The target was the OBG-type G domain of the GTPase Obg from Cereibacter sphaeroides: ADAGLLGLPNAGKSTFLSATSNARPKIADYPFTTLVPNLGVVGVDGKEFVIADIPGLIEGASEGRGLGDQFLAHVERCSVLLHLVDGTSSTIVKDYRTIIGELEAYGGDLALKPRITAMNKIDAMDSKQISDRRRALEKATGGKVFTISGVAGTGLMDVLRALWAEID

The starting design was an 81-residue minibinder: SREEREKMRKEQLREMKNFLERMGDEFTDERLKEYKRLIELFEKYLKNYDEKKLQETFMSMLKFLTDFPFSMAYKIIEERR

Predicted starting complex, target first:
């Protein structure tokens, strides 16, 4: 994959993929309770790239039969990681740090990759909530936090352009 | 136990064959050949039970299954150029 998608289960990763993907490979009915990546072919400004949901990181190592070797090779080849955070969460900075902690515990090249952080679900937030929570996340990340809504489509193109800039 | 492991390996083989029936048309010729080769190896090591080889073959099968969706995604991009 060109980009990896991180976030807690309720961060809106599936909605993001649906809203941004031009095409998606068929992934139904895989055997062995196999952890199947959720992928999208994403387009921006005439360019296309592959983004992959990384479910193994958010679930820890408990389901890690074969996950580390097979799936992580594709994740390690990503040029950039997109971290979605649920903006409506009452524990938004803790949610962020949970995923970062898992990434750092894994280590290796994955922990060193460029990361883009986007606060999702702003359609369910008022302007004060957006401003306050964006600022809190920016302090935690040390950098810009994008504000988006996968449901409403708000801000998605800006995120895709930022991702492409890291891929190219 | 050995009995539980052997039962699990028989079920894994059944699932490999069922997936081939469902999705075989989605494989390229090269990938179809590799998938069938992995099934044949698994059958061999199940018939002459060898747990180490069964595990190695299963891990190769998992790699194949993990790689396949990515290869499909990049094929889509290639075909649209």
């Amino acid at each position: 994959a060109d980009a990896g998608l991180l976030g807690l289960p309720n961060a809106g990763k599936s909605t993001f993929l649906s809203a941004t993907s031009n095409a998606r490979p068929k992934i139904a009915d895989y055997p062995f309770t196999t952890l199947v990546p959720n992928l999208g072919v994403v387009g921006v400004d005439g360019k296309e790239f592959v983004i992959a949901d990384i479910p193994g990181l958010i679930e820890g190592a408990s389901e890690g039969r074969g996950l580390g070797d097979q799936f992580l090779a594709h994740v390690e080849r990503c040029s950039v990681l997109l971290h979605l955070v649920d903006g409506t969460s009452s524990t938004i900075v803790k949610d962020y740090r949970t995923i970062i902690g898992e990434l750092e515990a894994y280590g290796g090249d994955l922990a060193l990759k460029p990361r883009i952080t986007a606060m999702n679900k702003i359609d369910a937030m008022d302007s004060k909530q957006i401003s306050d929570r964006r600022r809190a996340l920016e302090k935690a990340t040390g950098g810009k936090v994008f504000t988006i809504s996968g449901v409403a489509g708000t801000g998605l193109m800006d995120v895709l352009r930022a991702l492409w800039a890291e891929i190219d | 136990s050995r009995e539980e492991r052997e039962k699990m390996r028989k079920e894994q083989l059944r699932e490999m064959k069922n997936f081939l029936e469902r999705m075989g048309d989605e494989f390229t010729d090269e990938r179809l050949k590799e998938y069938k080769r992995l099934i044949e190896l698994f059958e061999k090591y199940l018939k002459n039970y060898d747990e180490k080889k069964l595990q190695e073959t299963f891990m190769s099968m998992l790699k194949f299954l993990t790689d396949f969706p990515f290869s499909m995604a990049y094929k889509i991009i290639e075909e649209r150029r």

The site combined a long target loop, carrying Tyr30, Pro31 and Phe32, with a largely hydrophobic strand surface around Leu39, Val41 and Val50, and a helix bearing Gln70 and His74. The binder's first helix lay against the loop, while its third reached across all three regions. Every structure and binding change here came from computation, and none was measured at the bench.

## Round 1: positions 63 and 70

In the binder's third helix, lysine 63 went to aspartate and phenylalanine 70 to tyrosine. Lys63 had touched target Gln70, while Phe70 sat among target Ala1, Pro37, Leu39, Ala52 and His74.

The variant was predicted to bind probably less tightly than the starting design, which remained the current lead. Asp63 only grazed target Gln70, Tyr70 shifted toward target Asp2 and Arg77, and binder Asp67 lost its hydrogen bond to target His74. Either the charge reversal or the added hydroxyl could have been responsible.

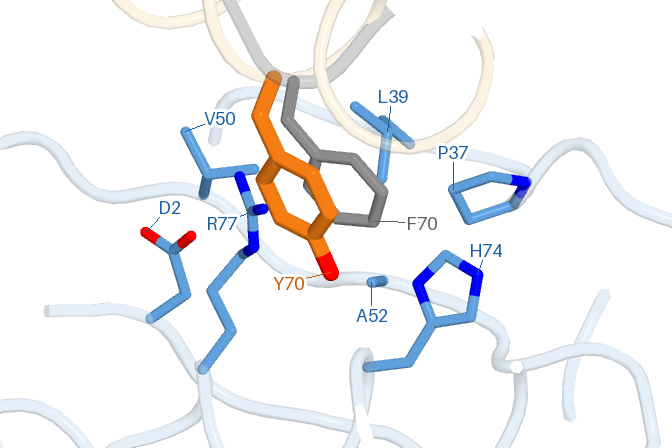
Phenylalanine 70 to tyrosine, with the old side chain gray, the new one orange, and target residues including Leu39, His74 and Arg77 blue. Dashes in these pictures mark polar contacts in a single prediction; only those that persist from model to model count as bonds in the text.

## Round 2: positions 72 and 77

Farther along that helix, methionine 72 went to tryptophan and isoleucine 77 to histidine. Met72 had rested on target Pro25, and Ile77 on target Val41, Glu48 and Phe49.

With these mutations, the binder was expected to bind far worse, and both were dropped. It could no longer be placed reliably on the target. Polar histidine may have suited the strand patch poorly, or tryptophan may have been too bulky.

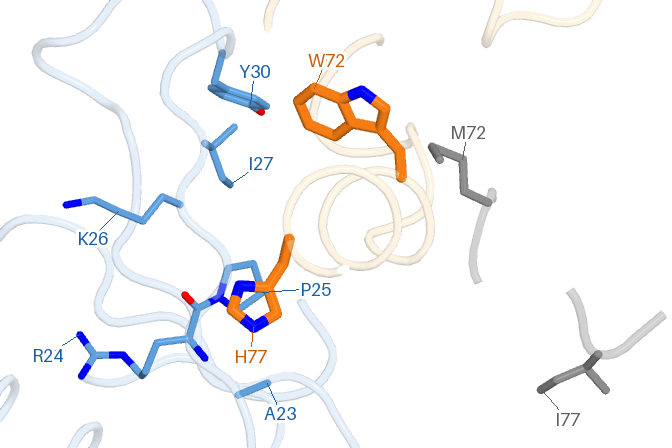
Methionine 72 to tryptophan and isoleucine 77 to histidine, with the old binder laid onto the new pose and target Pro25, Lys26 and Ile27 drawn.

## Round 3: positions 12 and 15

In the first helix, glutamine 12 went to isoleucine and glutamate 15 to valine. Both had touched target Phe32, and Glu15 also hydrogen-bonded to its backbone.

The pair was predicted to leave the binder about as able to bind, so the current lead stood. Ile12 made no consistent contact, Val15 met target Pro31, and binder Arg22 swapped a backbone hydrogen bond for a salt bridge with target Asp29. Gains along the loop plausibly offset losses around Phe32.

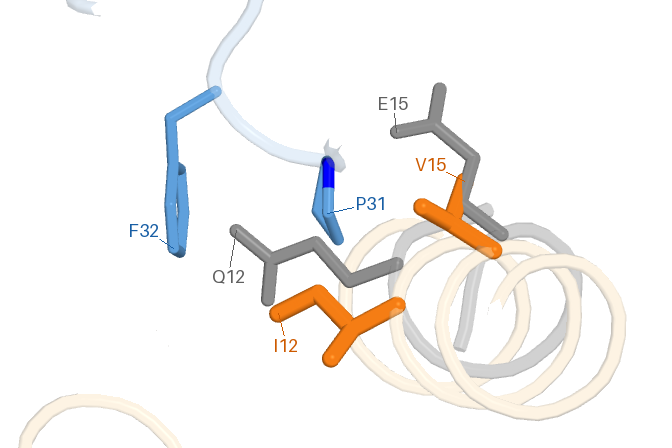
Glutamine 12 to isoleucine and glutamate 15 to valine, with target Pro31 and Phe32.

## Round 4: positions 69 and 70

Proline 69 went to tryptophan and phenylalanine 70 to tyrosine, both in the third helix. Pro69 had touched only target Tyr30, while Phe70 lay by target Pro37, Leu39 and His74.

The modelled complex held together more tightly, and this variant became the current lead. Trp69 spanned target Pro25, Ile27, Tyr30 and Leu39 and hydrogen-bonded to the backbone of target Pro37. Tyr70 again turned toward target Asp2 and Arg77. Replacing proline likely added reach and eased the helix, though this round did not separate the two mutations.

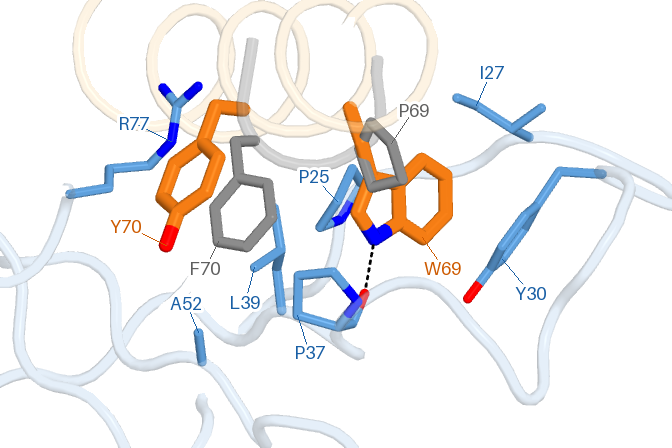
Proline 69 to tryptophan and phenylalanine 70 to tyrosine, with target Ile27, Tyr30, Pro37 and Leu39.

## Round 5: positions 52 and 68

Lysine 52 went to arginine and phenylalanine 68 to tryptophan. Lys52, early in the third helix, had no regular partner, and Phe68 touched target Ile27.

With both made, the binder was expected to bind about equally well, and neither was kept. Arg52 stayed off the interface and Trp68 still met target Ile27, so the larger ring apparently found little more to cover.

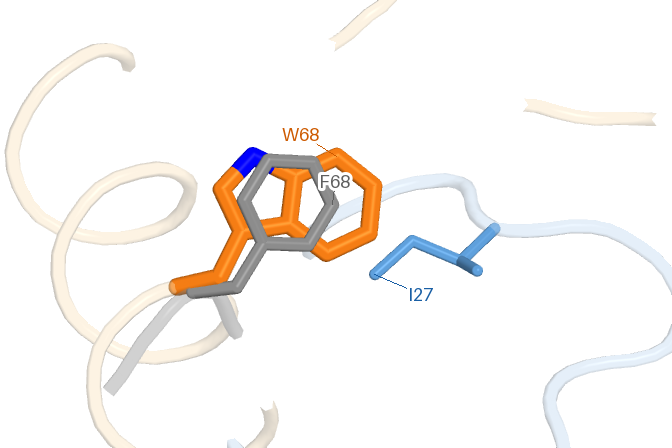
Phenylalanine 68 to tryptophan, with target Ile27.

## Round 6: positions 62 and 77

Leucine 62 went to lysine and isoleucine 77 to tyrosine. From the third helix, Leu62 had contacted target Phe32 and Leu35, and Ile77 target Val41, Glu48 and Phe49.

These mutations were predicted to leave the binder far less able to bind, and were discarded. No trustworthy arrangement of the complex emerged. A charge among greasy loop residues could have been costly, as could a large ring against the strands.

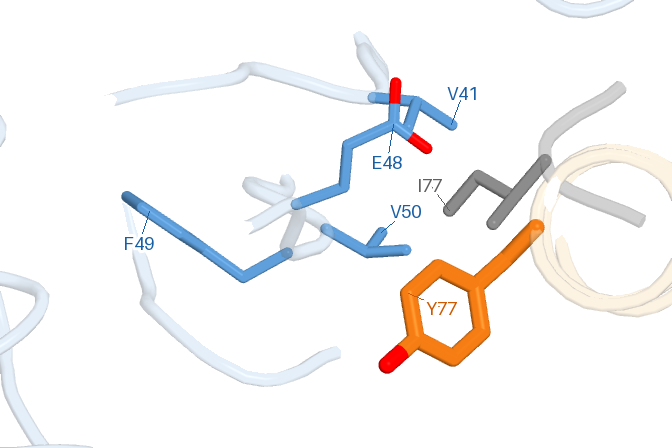
Isoleucine 77 to tyrosine, with target Val41, Glu48, Phe49 and Val50.

## Round 7: positions 19 and 70

Phenylalanine 19 went to isoleucine, and tyrosine 70 back to phenylalanine. Phe19, in the first helix, had covered target Ile27, Tyr30 and Pro31, while Tyr70 touched target Asp2, Leu39, Val50 and Arg77.

The computed complex was less tight than the current lead's, so the lead stayed. Phe70 regained its original neighbours, and Ile19 met target Tyr30 and Phe32, but binder Gln12, Met16 and Leu62 all left Phe32. Losing the flat ring at 19 may have unsettled the loop packing.

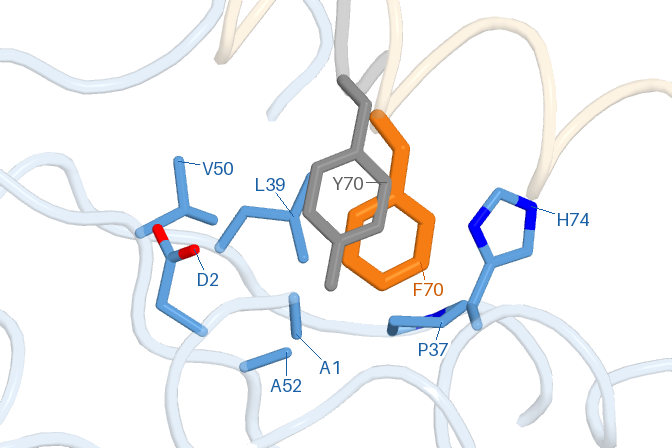
Tyrosine 70 to phenylalanine, with target Pro37, Leu39, Val50 and His74.

## Round 8: positions 12 and 52

Glutamine 12 went to leucine and lysine 52 to glutamate. Gln12 had leaned on target Phe32, whereas Lys52 lacked a lasting contact.

The prediction was that this binder would probably bind worse, and it was set aside. Leu12 kept target Phe32 and Glu52 remained unengaged, but binder Phe19 slipped off target Ile27 and Pro31. The mutated residues' own contacts did not explain the result.

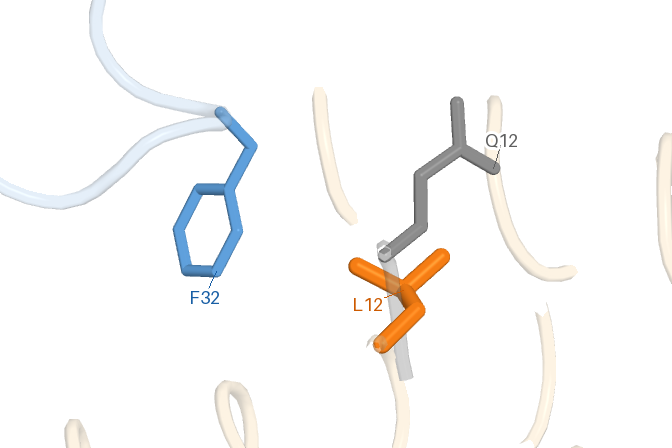
Glutamine 12 to leucine, with target Phe32.

## Round 9: positions 59 and 67

In the third helix, methionine 59 went to threonine and aspartate 67 to tyrosine. In the current lead, Met59 touched target Gln70 and Asp67 formed a salt bridge with target Arg77.

The variant was modelled as far less able to bind and was not retained. Its position on the target was too uncertain to read contacts from. Exchanging a charge partner for a bulky ring was one plausible cause.

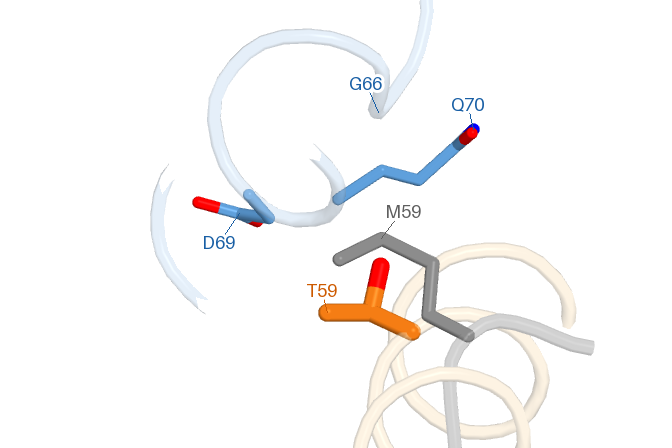
Methionine 59 to threonine, with target Gly66, Asp69 and Gln70.

## Round 10: positions 15 and 72

Glutamate 15 went to valine and methionine 72 to phenylalanine. Glu15 had been against target Phe32, and Met72 against target Ile27.

The predicted complex was about as tight as before, leaving the current lead unchanged. Val15 touched target Pro31 and Phe32, and Phe72 kept target Ile27. An aromatic ring thus seemed tolerable at 72, hinting that round 2 reflected His77 or tryptophan's extra size.

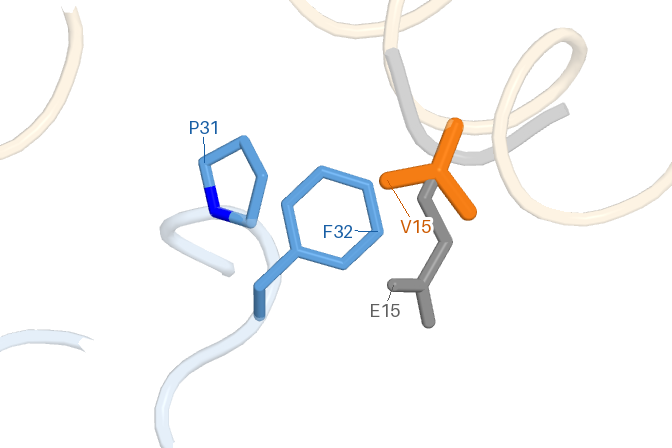
Glutamate 15 to valine, with target Pro31 and Phe32.

## Round 11: positions 69 and 70

Tryptophan 69 went to lysine and tyrosine 70 to phenylalanine. Trp69 had contacted target Pro25, Ile27, Tyr30, Leu39 and the Pro37 backbone, and Tyr70 target Asp2, Leu39, Val50 and Arg77.

With these mutations, the binder was expected to bind far better, and it became the current lead. Lys69 retained target Ile27, Tyr30, Leu39 and the Pro37 hydrogen bond, while Phe70 returned to target Ala52 and His74. Lysine's flexible carbon chain probably supplied packing while its amine reached the backbone carbonyl.

This design differed from the start only by proline 69 to lysine, which therefore accounted for the predicted gain over the start. The gain over the previous lead could have involved both mutations.

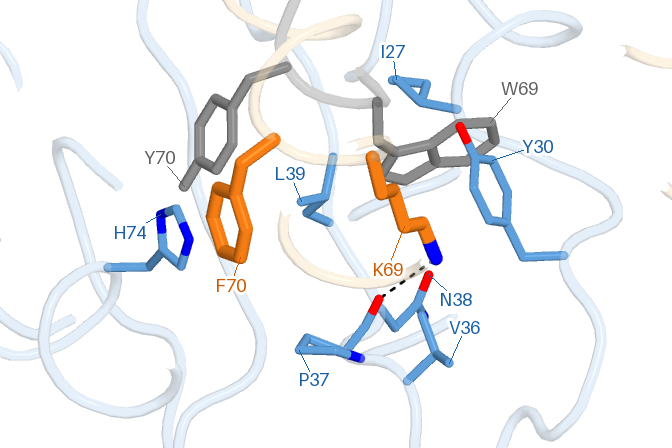
Tryptophan 69 to lysine and tyrosine 70 to phenylalanine, with target Tyr30, Pro37, Leu39 and His74.

## Round 12: positions 15 and 62

Glutamate 15 went to glutamine and leucine 62 to isoleucine. Glu15 had touched target Pro31 and Phe32, and Leu62 target Phe32, Leu35 and Leu67.

The pair was predicted to leave the binder better able to bind, and both were carried forward. Gln15 kept the same partners, while Ile62 traded target Leu67 for Val36. Isoleucine's branching may have fitted the loop more closely, or a neutral residue at 15 may have suited its nonpolar neighbours.

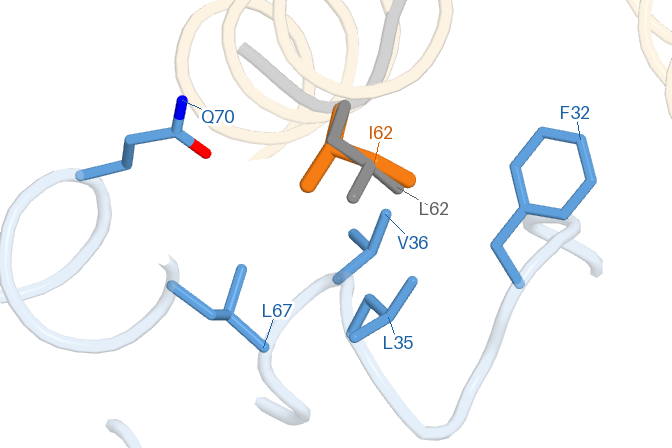
Leucine 62 to isoleucine, with target Phe32, Leu35, Val36 and Leu67.

## Round 13: positions 16 and 59

Methionine 16 went to leucine and methionine 59 to threonine. Met16, in the first helix, had rested on target Phe32, and Met59 on target Leu67.

The modelled complex was about as tight as the current lead's, and the lead was kept. Leu16 preserved the contact with target Phe32, while Thr59 merely brushed target Gln70. Threonine's apparent tolerance here pointed toward Tyr67 as the problem in round 9, although the backgrounds differed.

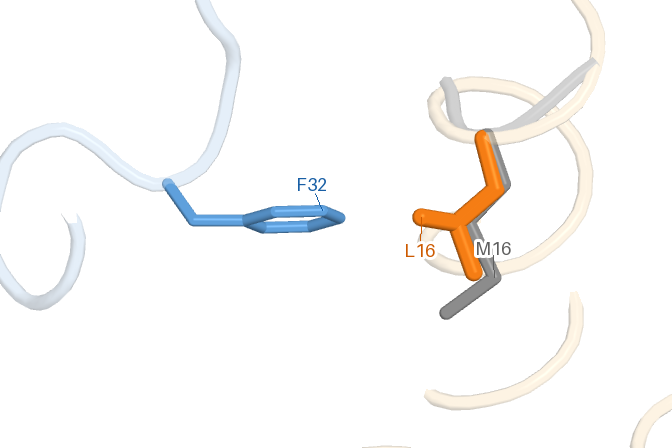
Methionine 16 to leucine, with target Phe32.

## Round 14: positions 12 and 27

Glutamine 12 went to glutamate and phenylalanine 27 to methionine. Gln12 had touched target Phe32, while Phe27, in a binder loop, had no stable target contact.

With both made, the binder was expected to bind about equally well, and neither was adopted. Glu12 still met target Phe32 and Met27 stayed out of contact, so the interface probably changed little.

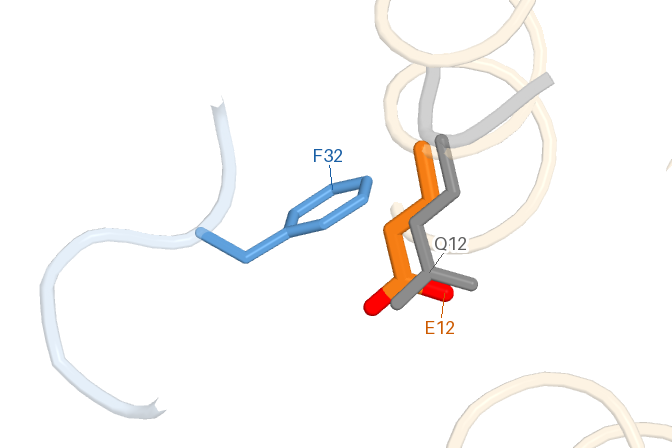
Glutamine 12 to glutamate, with target Phe32.

## What the predictions favored

The best design came from round 12 and was predicted to bind far better than the start: SREEREKMRKEQLRQMKNFLERMGDEFTDERLKEYKRLIELFEKYLKNYDEKKLQETFMSMIKFLTDFKFSMAYKIIEERR

It carried glutamate 15 to glutamine, leucine 62 to isoleucine and proline 69 to lysine, and its interface was modelled with confidence.

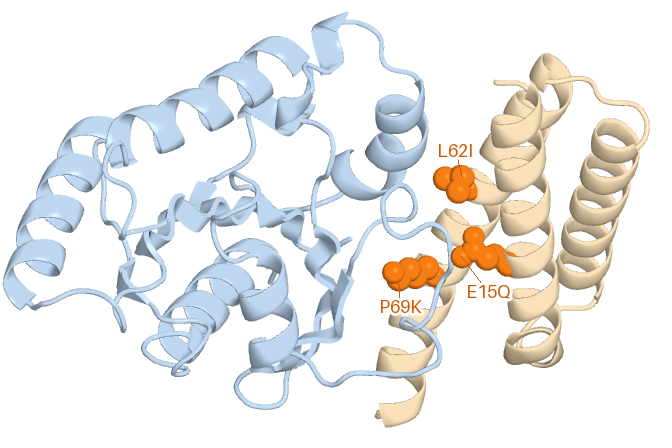
The final complex, with the target pale blue, the binder pale orange, and side chains that differ from the start as orange spheres.

Most clearly, the predictions favored lysine at binder position 69, lying along target Ile27, Tyr30 and Leu39 and donating a hydrogen bond to the Pro37 backbone. Against the target loop, they favored an aromatic ring at 19 and a branched hydrophobe at 62, paired with glutamine at 15. Binder Phe70 and Ile77 covered the strands. Polar contacts surrounded this core: binder Asp67 with target His74, binder Tyr74 with target Asp2, and binder Arg80 with target Glu48.

Mutations at binder positions 12, 27 and 52 brought no predicted gain. The changes to avoid were lysine at 62, histidine or tyrosine at 77, tyrosine at 67, tryptophan at 72 and, less strongly, isoleucine at 19. Each came with a second mutation, so its individual cost remained an inference.